# Designing a minibinder for ribosomal protein bL21

The target is large ribosomal subunit protein bL21 from Gammaproteobacteria, possibly a single domain of it.

Target sequence: MYAVFESGGKQHRVVPGETLTLERLDAPIGSDVSFDSVLMVKDQEKDKVSVGTPYLANCKVNARVVSHSRQPKITVIKFKRRKNYLRRKGHRQHTTLVEITSIEQKGK

Starting binder sequence: GDADFAEVLQDLFQLAKKNPDDPEILRRIQAYLERWLAQADDEKFRLKARELRRYIKRLIEKQ

This is the structural model for those sequences.
């Protein structure tokens, strides 16, 4: 079974037990989070694909926060971030690593 | 991951093949593809998504 859900303006295809890097979530390490913006689910045992309009009702992806990627905020106060600023632009995003714990379907 | 969305697009293609006369399912796939194409920045799967979109459009036009 897999699901496709939307987070941070991107779609993520996931299975239970998978780890996934998302845009930063304001949630503590070890806490549970749920995503109910589920666009699509495949039940691989039944070979059944369900597609939402745009979201499937009664579907959730459950996950647990594993870690956050930390970038020092003090770089803004230097203002002499000349050469390194361009190299860090693609890596300045704050991210959260989650572990997918379950996919709920059809209102459980 | 690149392989992840290859699976998704293939599964949507198979769904359309199994339901060529069901405009509700075909419109749902079409809407999913439009949303995916607006969000994705990977050129590799964009071409495959456009090919599937054309296929879906042809099936809808045969209704």
């Amino acid at each position: 079974m897999y699901a496709v859900f939307e987070s941070g303006g991107k779609q993520h295809r996931v299975v239970p037990g998978e780890t996934l890097t998302l845009e930063r979530l304001d949630a503590p390490i070890g806490s549970d989070v749920s995503f109910d913006s589920v666009l699509m689910v495949k039940d691989q045992e039944k070979d059944k694909v369900s597609v939402g309009t745009p979201y499937l009702a009664n579907c959730k992806v459950n996950a647990r926060v594993v870690s956050h990627s930390r970038q020092p905020k003090i770089t803004v106060i230097k203002f002499k971030r000349r050469k390194n600023y361009l190299r860090r632009k693609g890596h300045r995003q704050h991210t959260t690593l989650v572990e997918i714990t379950s996919i709920e379907q059809k209102g459980k | 991951g690149d392989a992840d969305f290859a699976e998704v697009l293939q599964d949507l293609f198979q769904l359309a093949k199994k339901n060529p006369d069901d405009p509700e399912i075909l419109r749902r796939i079409q809407a999913y593809l439009e949303r995916w194409l607006a969000q994705a920045d990977d050129e590799k799967f964009r071409l495959k998504a456009r090919e599937l979109r054309r296929y879906i459009k042809r099936l809808i036009e045969k209704q």

All structures and binding effects described here are computed, not measured.

## Trial 1

Problem: The starting binder serves as the reference, the design to beat. What does the swap K18R in its first helix do?

Solution: Computed binding is about the same, so the reference stays. Lysine and arginine both form a salt bridge with target D47, suggesting that either positive side chain serves.

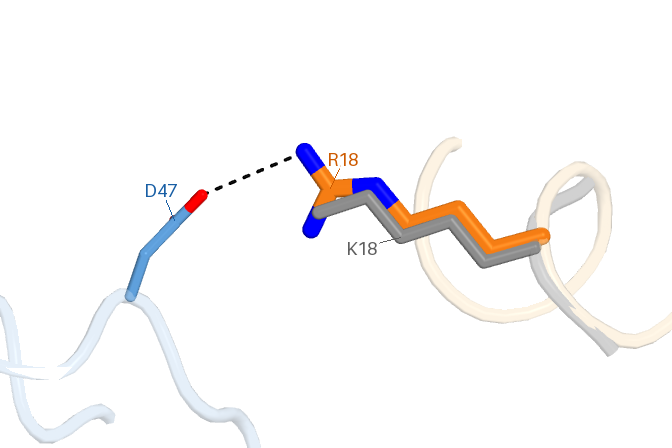
K18R beside target D47, with the old side chain gray, the new one orange and target residues blue. In every panel, a dashed line is a polar contact in that particular model; the text counts only contacts that most of the models share.

## Trial 2

Problem: How does the binder fare with E7D, Y32Q, R35H and W36Y together?

Solution: It ranks lower, and the swaps are dropped. Binder Q32 trades tyrosine's hydrogen bond to target Q11 for bonds to the target backbone, and binder H35 replaces the salt bridge to target E6 with a hydrogen bond. Binder D7 still pairs with target R13, while binder Y36 touches target V4 and Q11. No single swap can be blamed.

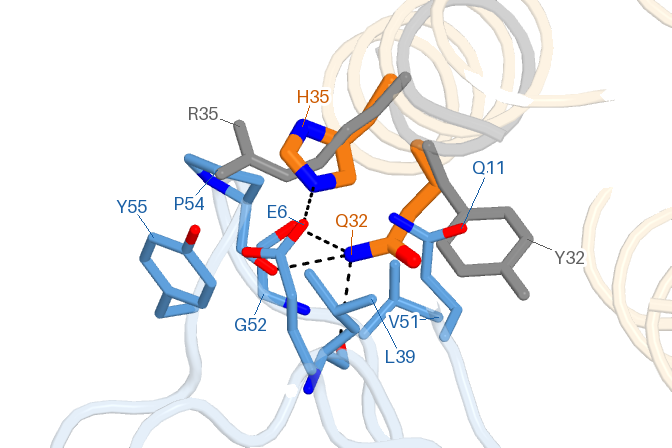
Y32Q and R35H with target E6, Q11, L39 and Y55.

## Trial 3

Problem: What follows from combining E7H, L15V, R28K and W36M?

Solution: The set is computed to be unfavorable and is discarded. Binder H7 loses the salt bridge to target R13, binder K28 loses the hydrogen bond to the backbone of target V51, and binder M36 only grazes target Q11. Binder V15 still meets target V49. The losses cannot be weighed separately here.

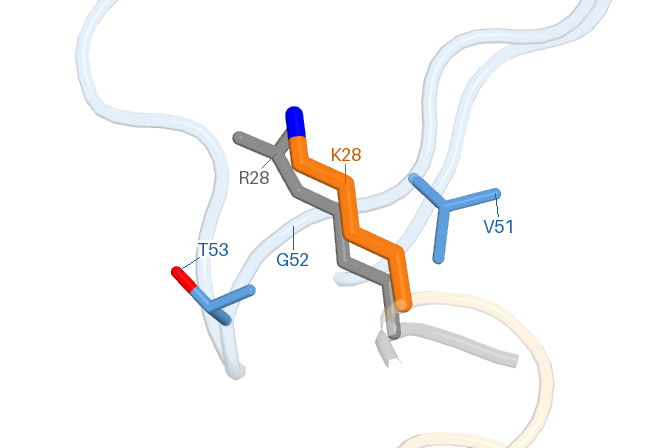
R28K with target V51, G52 and T53.

## Trial 4

Problem: What does R35H, in the second helix, do alone?

Solution: Computed binding goes down, so arginine stays. It forms a salt bridge with target E6, hydrogen-bonds to target Y55 and lies against target L39 and P54. Histidine keeps only a hydrogen bond to E6 and contact with L39, probably because it is shorter and mostly uncharged.

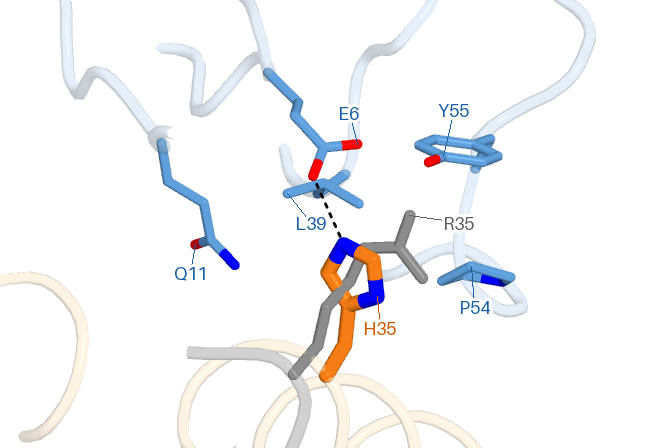
R35H with target E6, L39, P54 and Y55.

## Trial 5

Problem: How does Y32I, in the second helix, compare with the reference?

Solution: It is predicted to impair binding and is not kept. Tyrosine rests against target Q11 and L39 and hydrogen-bonds to Q11. Isoleucine touches target L39 and V51 but loses Q11, suggesting that the site favors a long ring with a polar tip.

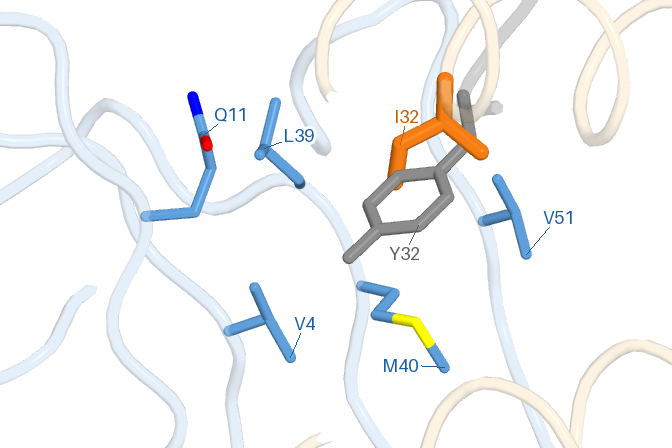
Y32I with target Q11, L39 and V51.

## Trial 6

Problem: What is the effect of Q39E, further along that helix?

Solution: The variant ranks lower, and glutamine remains. Its amide hydrogen-bonds to target E6 and Q11, whereas glutamate merely brushes target G9. A negative charge is probably unwelcome near the acidic E6. A new hydrogen bond from binder E7 to target Q44 does not compensate.

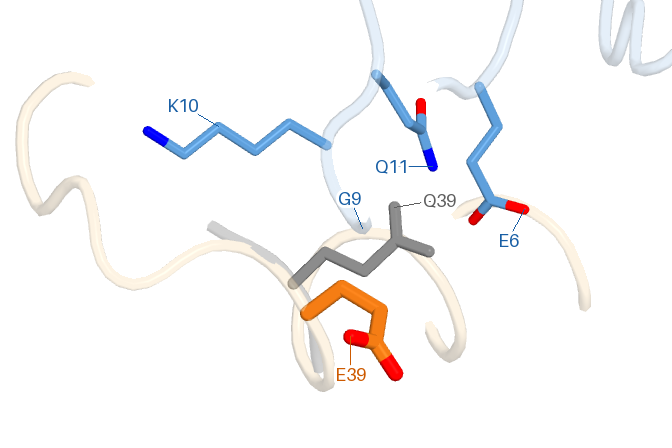
Q39E with target E6, G9 and Q11.

## Trial 7

Problem: What happens with R28W in the second helix?

Solution: The swap is predicted to be harmful and is dropped. Arginine touches target V51 and T53 and hydrogen-bonds to the V51 backbone. Tryptophan spreads across target L39, M40, V51, G52 and P54, with backbone hydrogen bonds of its own. However, binder R35 loses target P54 and Y55, and binder Q39 loses its bond to target E6. The bulky ring may gain contacts at its neighbors' expense.

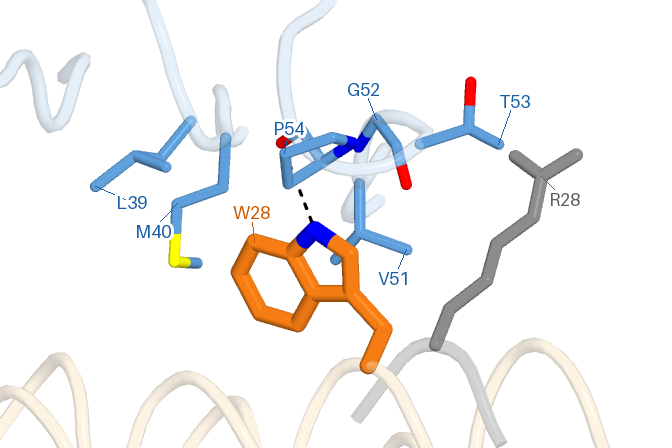
R28W with target L39, M40, V51, G52 and P54.

## Trial 8

Problem: How do D4F, D11Q, L12V and L15I act together in the first helix?

Solution: Computed binding goes down sharply, and none is retained. Binder F4 and Q11 give up salt bridges to target R13 and K42, respectively, and the hydrogen bond to target Y2 disappears. Binder V12 scarcely reaches target M40, while binder I15 keeps target V49. Lost charge pairing is a plausible cause, but it is not isolated.

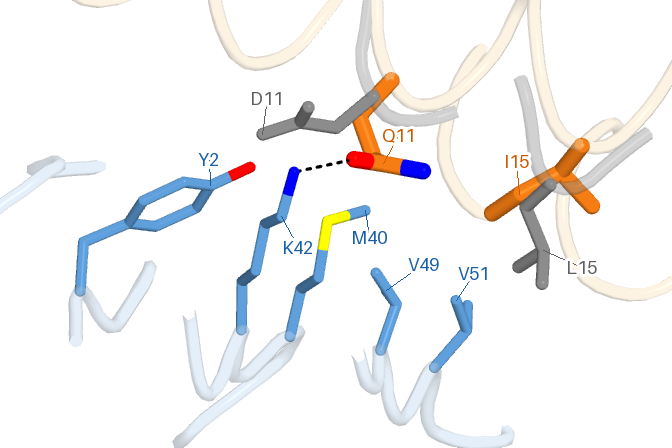
D11Q and L15I with target Y2, K42 and V49.

## Trial 9

Problem: What comes of F5K, E7D, K18P and I29T?

Solution: This design ranks far lower and is set aside. It has no reliable modelled placement on the target, so its contacts cannot be read. Lysine removes the ring that lay against target V4, Q11, H12 and R13, and proline may disturb the first helix, but these are only possible causes.

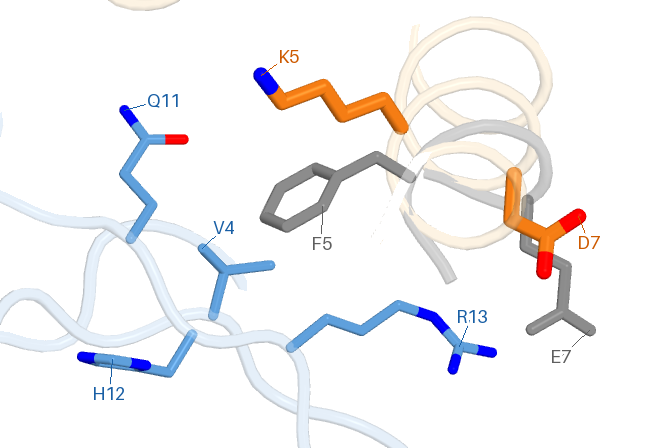
E7D and F5K with target V4, Q11, H12 and R13.

## Trial 10

Problem: How does the binder respond to G1S, F5W, K18R and K62A?

Solution: Computed binding goes up, and this design becomes the reference with all four swaps. Binder W5 covers target V4, Q11 and R13, much as phenylalanine does, and binder R18 keeps the salt bridge to target D47. Binder positions 1 and 62 make no lasting target contact. Since K18R is neutral alone, the larger ring is a plausible contributor, though no variant isolates it.

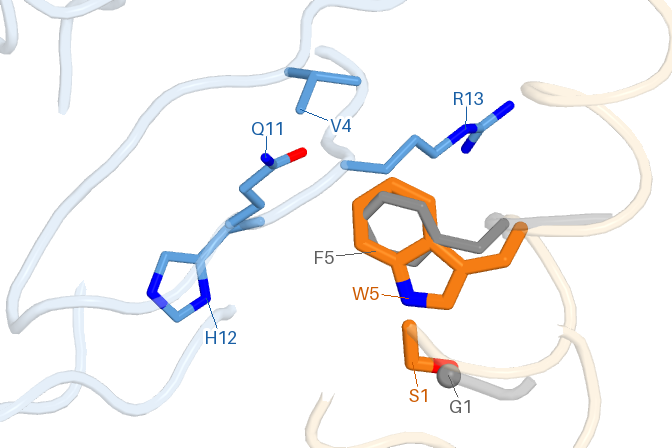
F5W and G1S, shown with target V4, Q11, H12 and R13.

## Trial 11

Problem: What does W36H in the second helix do?

Solution: It is computed to be unfavorable, leaving the reference unchanged. In the reference, tryptophan only skims target Q11, while histidine rests against it and adds a hydrogen bond. These contacts do not explain the outcome.

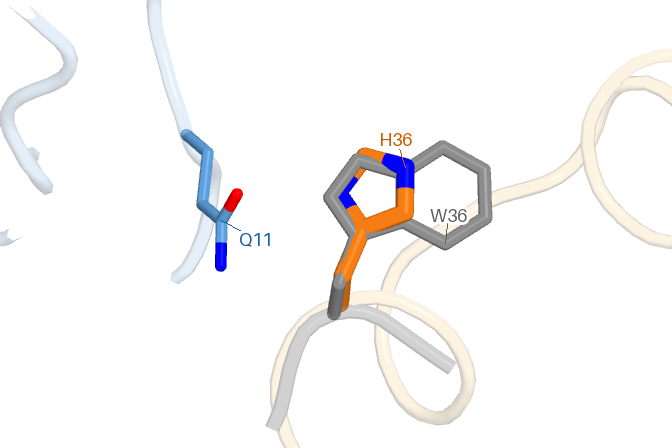
W36H beside target Q11.

## Trial 12

Problem: How does D11M, in the first helix, fare?

Solution: It is predicted to impair binding severely, so aspartate stays. Binder D11 forms a salt bridge with target K42 and a hydrogen bond with target Y2. Methionine loses both and touches target V49 instead. Nonpolar contact appears to be a poor substitute for the carboxylate's bonds.

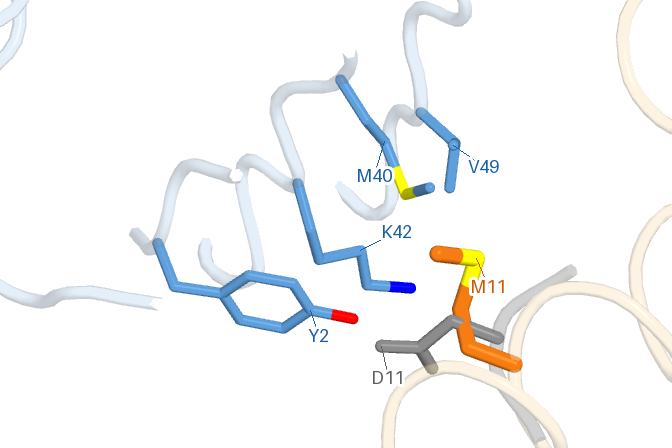
D11M with target Y2, K42 and V49.

## Trial 13

Problem: What is the effect of R28K by itself?

Solution: The swap is predicted to be harmless but brings no gain, and arginine is retained. Lysine still lies along target V51 and T53 without the hydrogen bond to the V51 backbone. That bond therefore seems dispensable in this reference.

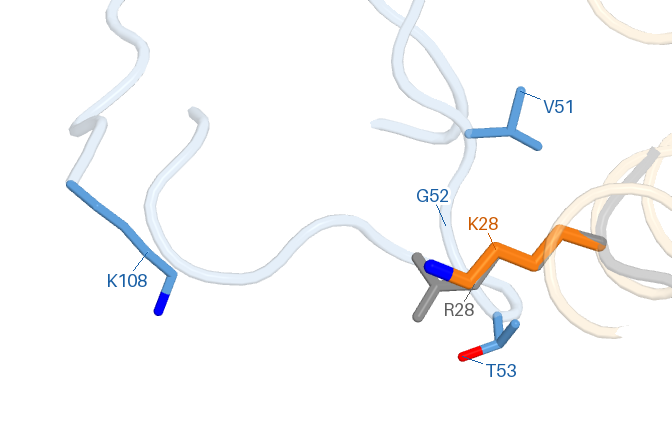
R28K with target V51, G52 and T53.

## Trial 14

Problem: What results from D11P, L15M, Y32F and R35V together?

Solution: The variant ranks far lower, with no dependable binding arrangement, and is discarded. The swaps remove groups that bond to target Y2, K42, Q11, E6 and Y55, and they put proline inside a helix. Any of these changes could contribute.

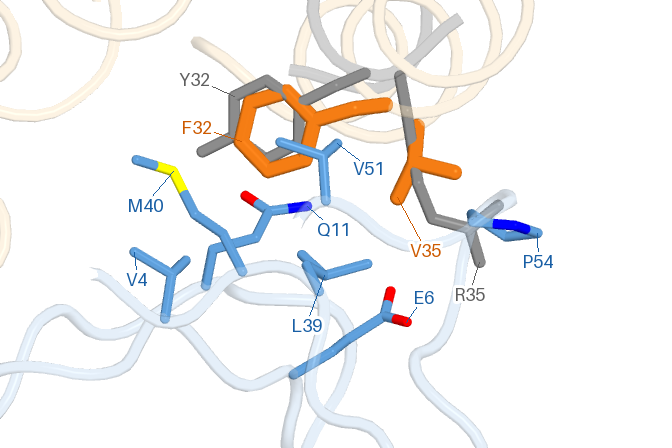
Y32F and R35V with target E6, Q11, L39 and P54.

## Trial 15

Problem: What does E7L in the first helix change?

Solution: The design ranks about level with the reference, which stays. Glutamate touches target Y2, forms a salt bridge with target R13 and hydrogen-bonds to target Q44. Leucine only grazes Y2 and R13, so those polar bonds seem to add little overall, perhaps because binder D4 also pairs with R13.

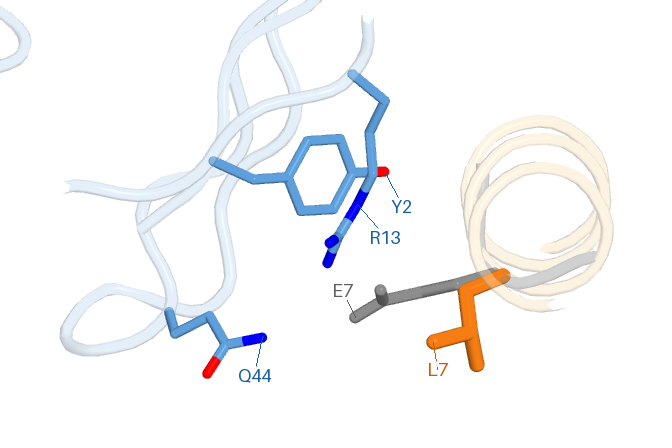
E7L with target Y2, R13 and Q44.

## Trial 16

Problem: What does W36Y do alone?

Solution: It is predicted to improve binding and enters the new reference. Tyrosine settles against target Q11, which tryptophan hardly reaches. Nearby, binder Q39 exchanges its hydrogen bonds to target E6 and the Q11 side chain for contact with target K10 and a bond to the Q11 backbone. Binder R35 loses target L39.

Histidine at position 36 also meets target Q11 yet ranks lower, so that contact alone cannot explain the gain. The rearrangement of binder Q39 may matter.

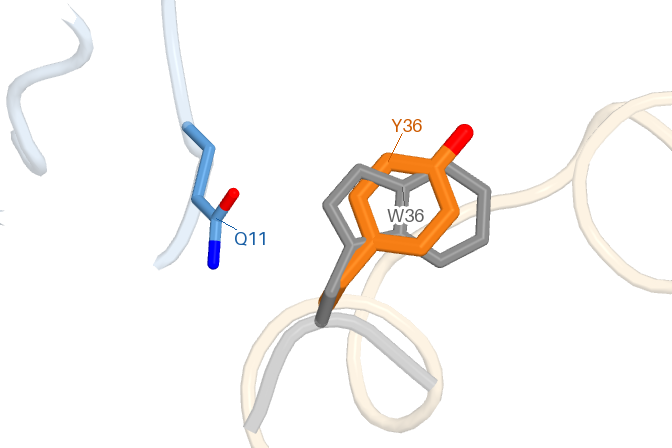
W36Y beside target Q11.

## Trial 17

Problem: How does D11I compare with the reference?

Solution: It is computed to be strongly unfavorable and is dropped. The binder's position on the target becomes uncertain. Like methionine, isoleucine cannot supply aspartate's bonds to target Y2 and K42, which supports the inference that they anchor the first helix.

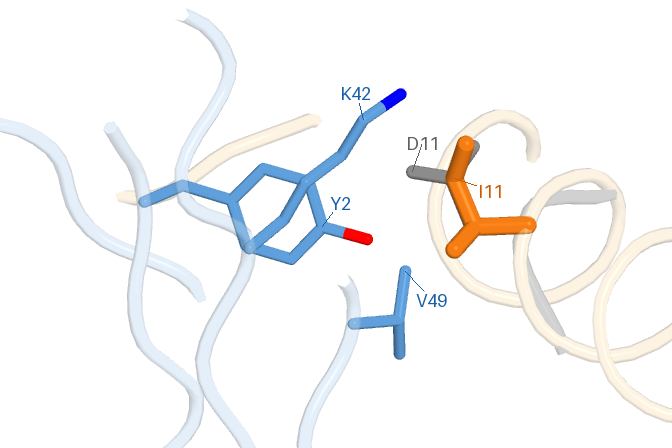
D11I laid onto the earlier design's pose, with target Y2, K42 and V49.

## Trial 18

Problem: What follows from Y32V?

Solution: Computed binding falls steeply, so tyrosine stays. In this reference its ring spans target V4, Q11, L39 and M40, and it hydrogen-bonds to Q11. Valine makes only glancing contact with target L39 and V51, and binder W5 loses target H12 and R13. A small side chain probably leaves this patch unfilled and loosens the neighboring fit.

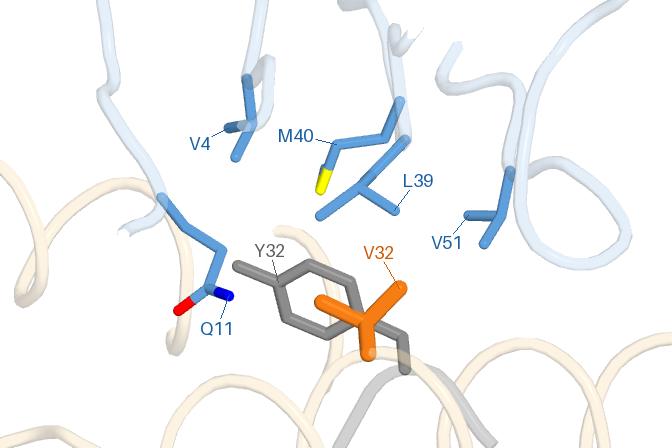
Y32V with target V4, Q11, L39, M40 and V51.

## Trial 19

Problem: What do V8I, D11E, R28Y and R35M do together?

Solution: They are predicted to be very harmful and are not kept. No trustworthy pose emerges. Isoleucine adds bulk where valine meets target Y2, V4, R13 and M40, glutamate lengthens the partner of target K42, and both swapped arginines lose their charge. Their separate effects are unknown.

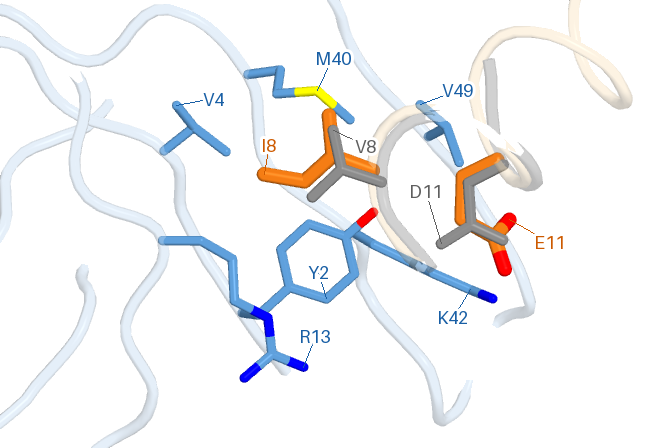
D11E and V8I laid onto the earlier design's pose, with target Y2, V4, R13, M40 and K42.

## The resulting design

The best design is the reference from trial 16, carrying G1S, F5W, K18R, W36Y and K62A. It ranks higher than the starting binder, and its interface is predicted with confidence.

Final sequence: SDADWAEVLQDLFQLAKRNPDDPEILRRIQAYLERYLAQADDEKFRLKARELRRYIKRLIEAQ

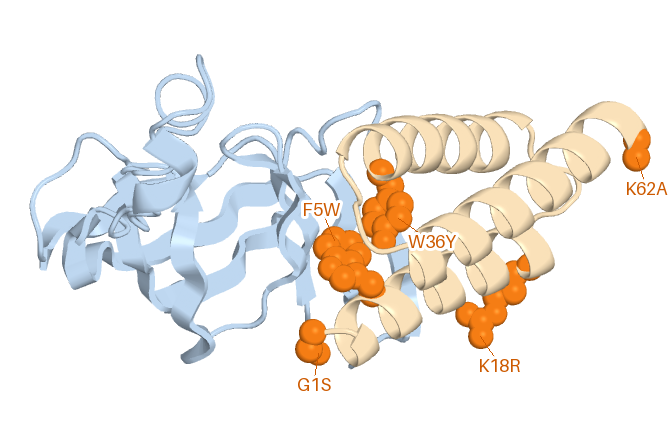
The final complex, with the target pale blue, the binder pale orange and side chains that differ from the start as orange spheres.

## What this target wants from a binder

On the first helix, the predictions favor aspartate at binder position 11, bonded to target Y2 and K42. An aromatic ring at position 5 covers target V4, Q11, H12 and R13, while binder V8, L12 and L15 supply nonpolar contact with target V4, M40 and V49, though none of these four positions is tested alone. Lysine or arginine at position 18 pairs with target D47, and position 7 tolerates leucine.

On the second helix, they favor tyrosines at binder positions 32 and 36 around target Q11, arginine at 35 for target E6 and Y55, and glutamine at 39. Position 28 accepts arginine or lysine along target V51 and T53.

The predictions argue most strongly against nonpolar replacements at binder position 11 and valine at 32. They also disfavor isoleucine at 32, tryptophan at 28, histidine at 35 or 36, and glutamate at 39. Added contacts alone do not guarantee better predicted binding, so each swap is best judged together with its effect on its neighbors.